Target, a DinB family protein from an Acidimicrobiales bacterium: MSDRYSKLAPRDLVITMRSLSRRFDEALGPVRSDPERFARRDELIDGASLTGHVEGLARHLGLLEQEIFKLTSEGDPVINGEALASTPPPAAVDRSIGLDAAQAALAASADAIGTRLDGVSSEQWSFRAPASNGIKVMLADVAQHAARVGAEGLRETQRLIDRI

Starting design, an 89-residue minibinder: MSADEIDKEEYIEEVSERLGLTEENREVLERKLDEFSPDGKGIDVSKFRRYLASGEVDDDPDLSSELRFNFEDLLIALAELLSRRRRRQ

The two are predicted to dock like this:
């Protein structure tokens, strides 16, 4: 995996997380304004739909939001390893909340992560806690992963948009 | 070059290599960067970061949609060049 995000300073991770709402708005705007493309938002392409992909991203960033909250507020947190996965778990089709709600949830989690990280002290950035698999993780690494999930998720979102 | 500056041309090349920028988008990037480069050579890193952190990028008429879409690459290129400078010192 390319470690494109390993050189980002804490303030750059905050900036990245806070940028996601506007960037998703820009990417999805053309879909909303084109009735034919919007009608295909749930069409499966290689096993994934635009809606399902955005729902998965929202869920993944939501998990990361929870773990970042734990790392910044609890004395002895144990990190849910599901949040550290490279891909989100698949969403069940019968529990879809729809593209608009998924995008709103994604933006809320990204903004919440950015706001929480903006308040983190320099000492807290190096704080380490065990993950559920026993490996210790650092808050900075979890924050870097959140930025990766969001930014790479945006690129996959655009790829799906281009195919519909 | 001061500790809070990076070379403008080097930055443009780094972003261009990462994104495969067209000549048009290279010119767009250069014109934007001139706003943060009083001498035309060095980019003021603090000012540029503040611009990137602001809401201005969302509807900046002087920036292309490709550059806005690839926002994190602007930050990654900046971090890469600052890292290279530190290694030289």
């Amino acid at each position: 995996m390319s470690d494109r995000y390993s050189k980002l300073a804490p303030r750059d991770l905050v900036i990245t997380m806070r940028s996601l709402s506007r960037r998703f708005d820009e990417a999805l705007g053309p879909v909303r304004s084109d009735p034919e493309r919007f009608a295909r938002r749930d069409e499966l392409i290689d096993g994934a739909s635009l809606t399902g992909h955005v729902e998965g991203l929202a869920r993944h960033l939501g998990l990361l939001e929870q773990e970042i909250f734990k790392l910044t507020s609890e004395g002895d947190p144990v990190i849910n390893g599901e949040a550290l996965a490279s891909t989100p778990p698949p969403a069940a089709v019968d529990r879809s909340i729809g593209l608009d709600a998924a995008q709103a949830a994604l933006a809320a989690s990204a903004d919440a992560i950015g706001t929480r990280l903006d308040g983190v002290s320099s000492e807290q950035w190096s704080f380490r806690a065990p993950a559920s698999n026993g490996i210790k993780v650092m808050l900075a690494d979890v924050a870097q992963h959140a930025a990766r999930v969001g930014a790479e998720g945006l690129r996959e979102t655009q790829r799906l948009i281009d195919r519909i | 070059m001061s500790a809070d500056e990076i070379d403008k041309e080097e930055y443009i090349e780094e972003v261009s290599e990462r994104l495969g920028l067209t000549e048009e988008n290279r010119e767009v990037l250069e014109r934007k960067l001139d706003e943060f480069s009083p001498d035309g050579k060095g980019i003021d890193v603090s000012k540029f970061r503040r611009y990137l952190a602001s809401g201005e990028v969302d509807d900046d008429p002087d920036l292309s949609s490709e550059l806005r879409f690839n926002f994190e690459d602007l930050l990654i290129a900046l971090a890469e060049l600052l890292s290279r400078r530190r290694r030289r010192q």

All structures and binding outcomes below are computed predictions, and none has been measured.

## Variant 1: Phe69Trp

Modelling of Phe69Trp indicates impaired binding to the target. In the working design, initially the starting sequence, Phe69 of binder helix 5 lies against target Leu154 and Gln158 and makes a backbone hydrogen bond to target Arg23. The variant cannot be placed reliably on the target. Tryptophan preserves aromatic character, so its larger ring may simply fit this site poorly.

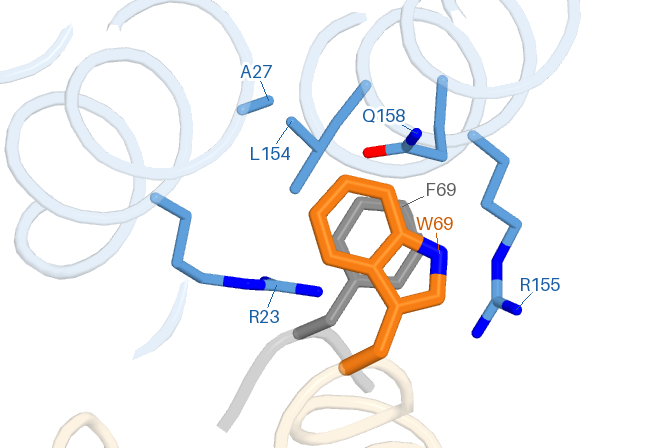
Phe69Trp, with the old side chain in gray, the new one in orange and target residues, including Arg23, Leu154 and Gln158, in blue. In every panel, a dashed line is a polar contact in that particular model; the text goes by what most predictions agree on, which may be fewer bonds.

## Variant 2: Leu52Ala

The binder with Leu52Ala is expected to bind far less avidly than the working design. Leu52, in helix 3, only grazes target Ile15 and Arg22, and the alanine variant has no dependable binding mode. Such marginal contacts do not explain so large a loss; the leucine may instead support the binder's own fold.

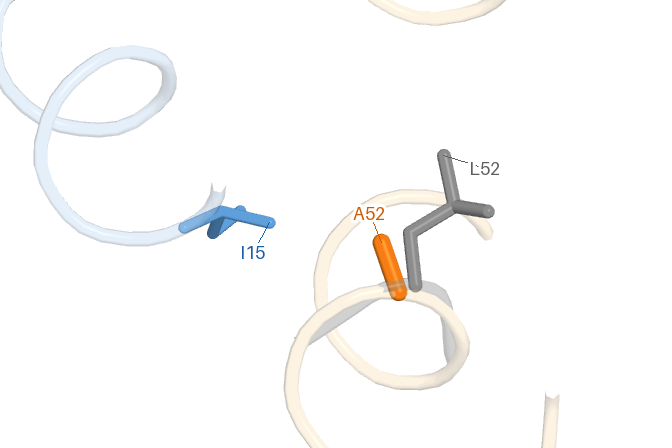
Leu52Ala beside target Ile15.

## Variant 3: Leu75His

Once Leu75His is made, the binder is predicted to grip the target much more loosely. Leu75, in helix 5, makes a hydrophobic contact with target Ile15. With histidine, the geometry of the complex becomes uncertain. A polar imidazole ring is probably a poor partner for this aliphatic surface.

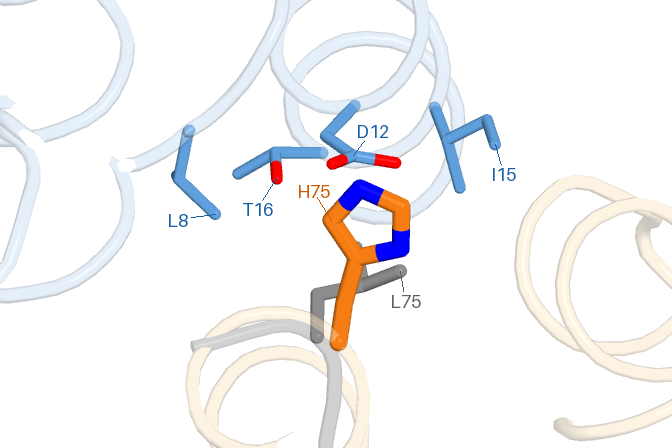
Leu75His, overlaid on the earlier design's pose, with target Leu8, Asp12, Ile15 and Thr16.

## Variant 4: Asp58Glu

For Asp58Glu, the model reports weaker binding. Asp58, in helix 4, rests against target Arg22 and forms a salt bridge with it. Glutamate retains the charge, yet the variant finds no well-defined position on the target. This suggests that charge alone is insufficient and that the reach of the side chain matters.

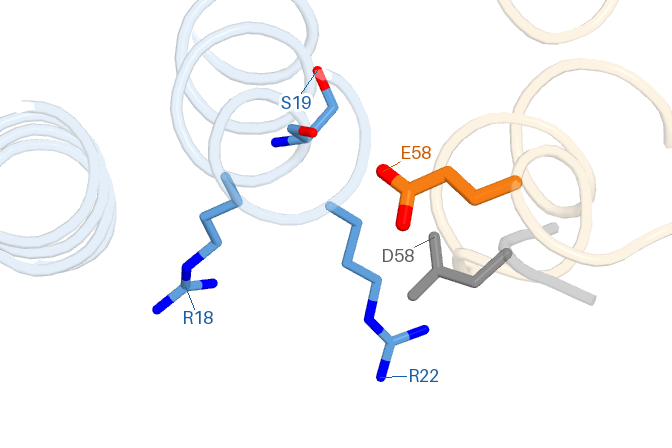
Asp58Glu with target Arg18, Ser19 and Arg22.

## Variant 5: Phe71Lys

With Phe71Lys, predicted binding is far less avid than that of the working design. Phe71, in helix 5, covers target Ile15, Ser19 and Arg23. No trustworthy complex emerges for the variant. Lysine replaces a bulky hydrophobic group with a positive charge beside a target arginine, and both features plausibly contribute.

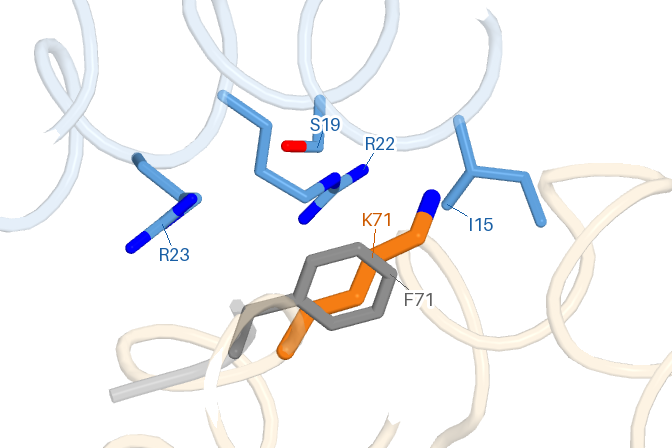
Phe71Lys with target Ile15, Ser19, Arg22 and Arg23.

## Variant 6: Asn70Asp

After Asn70Asp, the binder is expected to hold the target more loosely. Asn70, in helix 5, hydrogen-bonds to target Arg155, whereas the variant's contacts are unresolved. Aspartate could in principle pair with that arginine, so the original contact does not explain the result. One possibility is that another acid is unfavorable so near the binder's Glu72 and Asp73, which already engage Arg155.

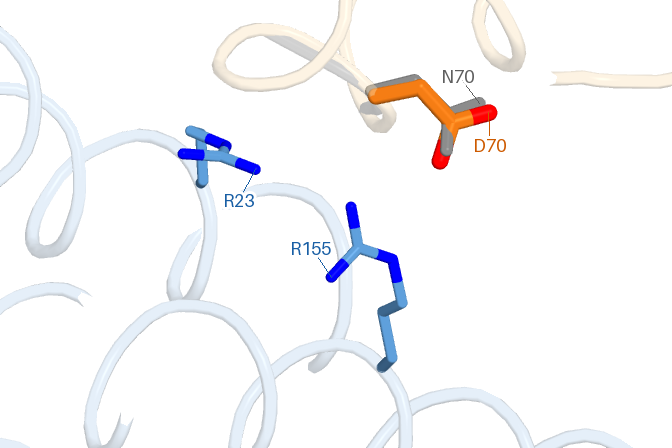
Asn70Asp with target Arg23 and Arg155.

## Variant 7: Ser65Ala

The computed effect of Ser65Ala is impaired binding. Ser65, in helix 5, has only a glancing contact with target Glu26, but without its hydroxyl the binder is no longer placed with confidence. The contacts offer little explanation, although the hydroxyl could help to organize this part of the helix.

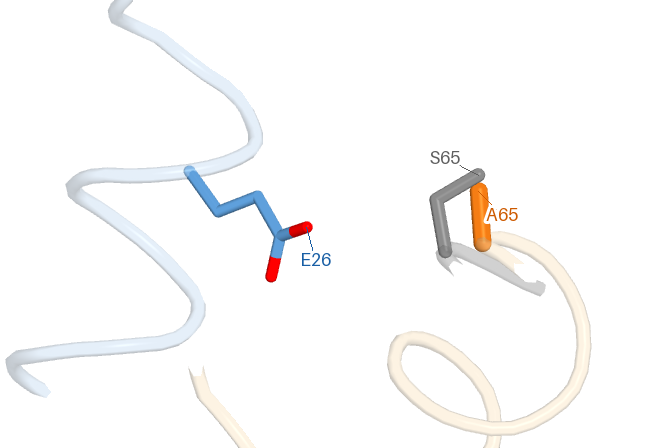
Ser65Ala beside target Glu26.

## Variant 8: Asp73Pro

The model suggests that the Asp73Pro binder should bind much less avidly than the working design. Asp73 forms salt bridges with target Arg4 and Arg155, linking a loop near the target's N-terminus to a helix near its C-terminus. The variant yields no reliable arrangement. Proline removes the charge and also lacks the backbone NH needed within helix 5, and these effects cannot be separated here.

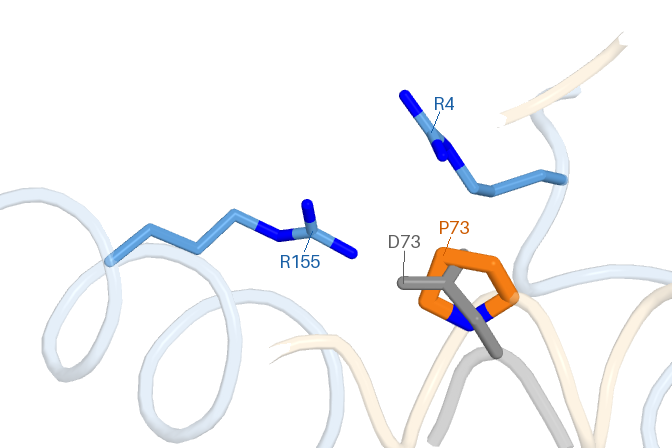
Asp73Pro with target Arg4 and Arg155.

## Variant 9: Asp58Ser

Once Asp58Ser is introduced, the predicted grip on the target loosens. Serine is small and polar but cannot reproduce the salt bridge from Asp58 to target Arg22, and the binder's placement is uncertain. Together with the glutamate variant, this suggests that the position needs both the charge and the short reach of aspartate.

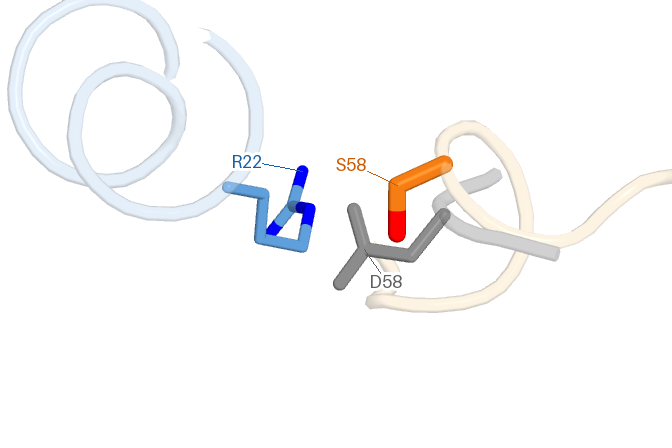
Asp58Ser beside target Arg22.

## Variant 10: Phe71Ala

Modelling of Phe71Ala points to severely impaired binding. A methyl group can replace little of the ring's contact with target Ile15, Ser19 and Arg23, and no clear binding mode remains. Because alanine is uncharged, the similar loss with lysine need not reflect repulsion alone. The position appears to require a hydrophobic side chain of some size.

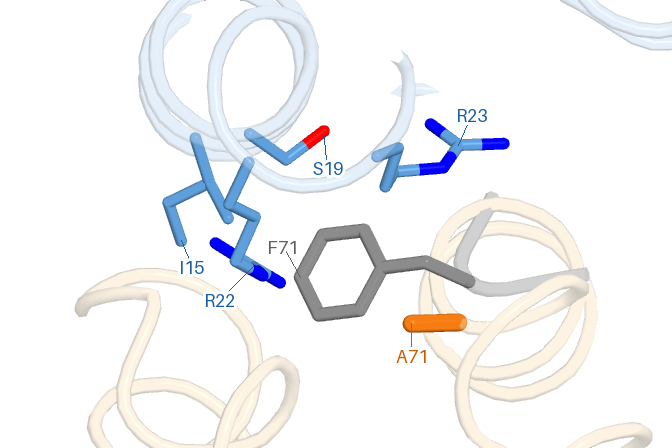
Phe71Ala, overlaid on the earlier design's pose, with target Ile15, Ser19, Arg22 and Arg23.

## Variant 11: Arg49Pro

The binder with Arg49Pro is predicted to bind far less avidly than the working design. Arg49, in helix 3, forms a salt bridge with target Asp12 and lies against target Arg11 despite their shared charge. The variant does not settle convincingly on the target. Any relief of repulsion is probably outweighed by loss of the salt bridge, distortion of the helix by proline, or both.

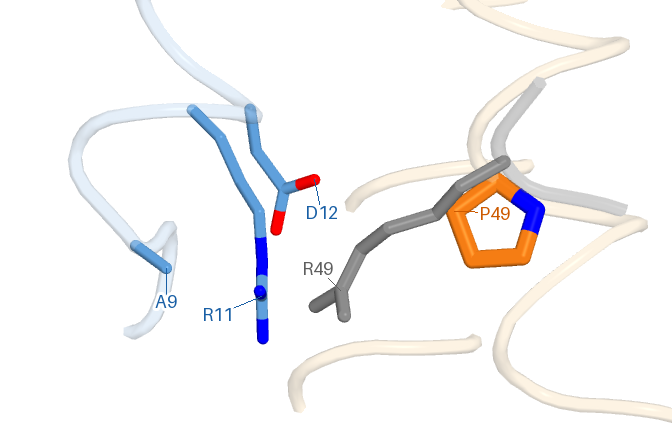
Arg49Pro, overlaid on the earlier design's pose, with target Ala9, Arg11 and Asp12.

## Variant 12: Glu72Asp

With Glu72Asp in place, the binder is expected to grip the target more tightly. Glu72, in helix 5, forms salt bridges with target Arg23 and Arg155 and contacts target Ala151. Aspartate keeps all of these, and it additionally packs against and hydrogen-bonds to target Tyr5. The shorter side chain appears to position its carboxylate where it can reach the tyrosine as well as the arginines. The change is carried into the working design.

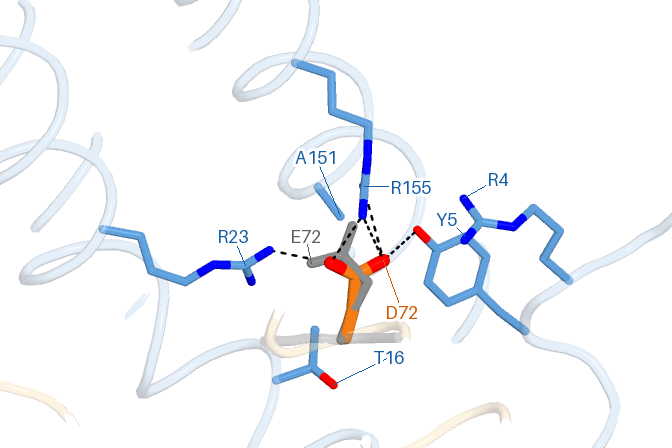
Glu72Asp with target Arg4, Tyr5, Thr16, Arg23, Ala151 and Arg155.

## Variant 13: Ile76Phe

For Ile76Phe, the model indicates greatly impaired binding relative to the updated working design. Ile76, in helix 5, sits against target Arg4, Tyr5 and Leu8, and phenylalanine touches the same residues. However, binder Asp72, one helical turn away, loses both its hydrogen bond and its packing with Tyr5. The larger ring probably crowds this site and disturbs the neighboring interaction. Ile76 is retained.

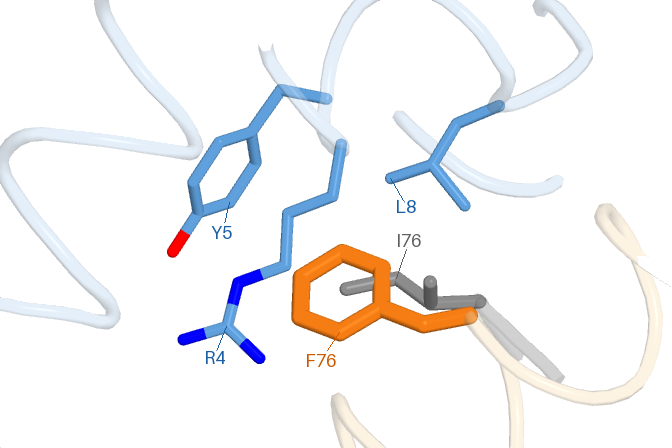
Ile76Phe with target Arg4, Tyr5 and Leu8.

## Variant 14: Arg50Asp

By prediction, the Arg50Asp binder should bind more avidly than the working design. Arg50, in helix 3, has no persistent contact with the target, whereas aspartate forms a salt bridge with target Arg11. The close approach of binder Arg49 to the like-charged Arg11 also disappears. The charge reversal thus seems to add an attraction while easing a repulsion, and it joins Glu72Asp in the working design.

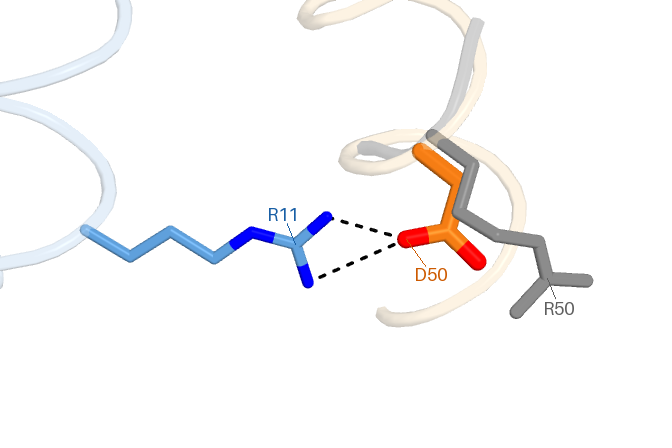
Arg50Asp beside target Arg11.

## Variant 15: Phe71Leu

Once Phe71Leu is made, the modelled grip on the target tightens. In the working design, Phe71 contacts target Ile15, Ser19, Arg22 and Arg23. Leucine retains only the contact with Arg23, and binder Arg68 now lies near the like-charged target Arg22. These contacts do not explain the gain. Leucine may supply hydrophobic bulk that alanine and lysine lack while fitting more easily than the ring, although those variants were tested before Glu72Asp and Arg50Asp were present. The change is kept.

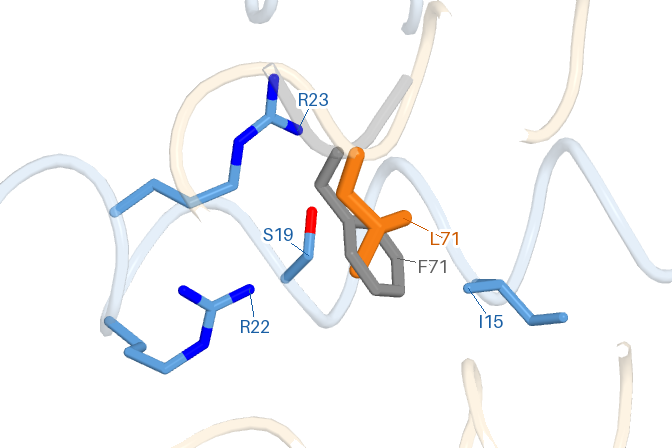
Phe71Leu with target Ile15, Ser19, Arg22 and Arg23.

## Final design

The best design is Arg50Asp + Phe71Leu + Glu72Asp. It is predicted to bind far better than the starting design, and its interface is modelled with confidence.

Final sequence: MSADEIDKEEYIEEVSERLGLTEENREVLERKLDEFSPDGKGIDVSKFRDYLASGEVDDDPDLSSELRFNLDDLLIALAELLSRRRRRQ

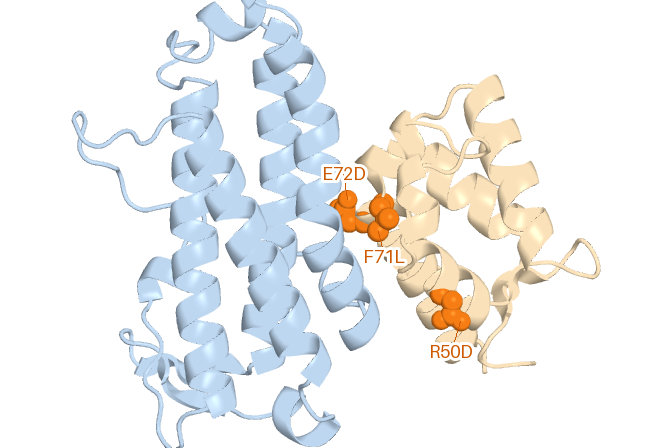
The final complex, with the target in pale blue, the binder in pale orange and the side chains that differ from the start as orange spheres.

## What the predictions favor

The target presents an arginine-rich surface, and the predictions favor short acidic side chains placed precisely against it. Binder Asp50 pairs with target Arg11, Asp58 with Arg22, Asp72 with Arg23 and Arg155, and Asp73 with Arg4 and Arg155. Aspartate is preferred to glutamate at both 58 and 72. Added negative charge is not always favorable, since neutral Asn70 outperforms aspartate beside target Arg155. Binder Arg49 complements target Asp12, while the untested Arg68 and Glu80 pair with target Glu26 and Lys7, respectively.

Helix 5 carries most of the interface, and its hydrophobic positions appear sensitive to size. The predictions favor Phe69 against target Leu154 and Gln158, Leu71 against Arg23, Leu75 against Ile15, and Ile76 against Arg4, Tyr5 and Leu8. They disfavor larger rings at 69 and 76, alanine or lysine at 71, histidine at 75, and proline at the helical positions 49 and 73. They also favor keeping binder Leu52 and Ser65, even though both make only marginal contact with the target.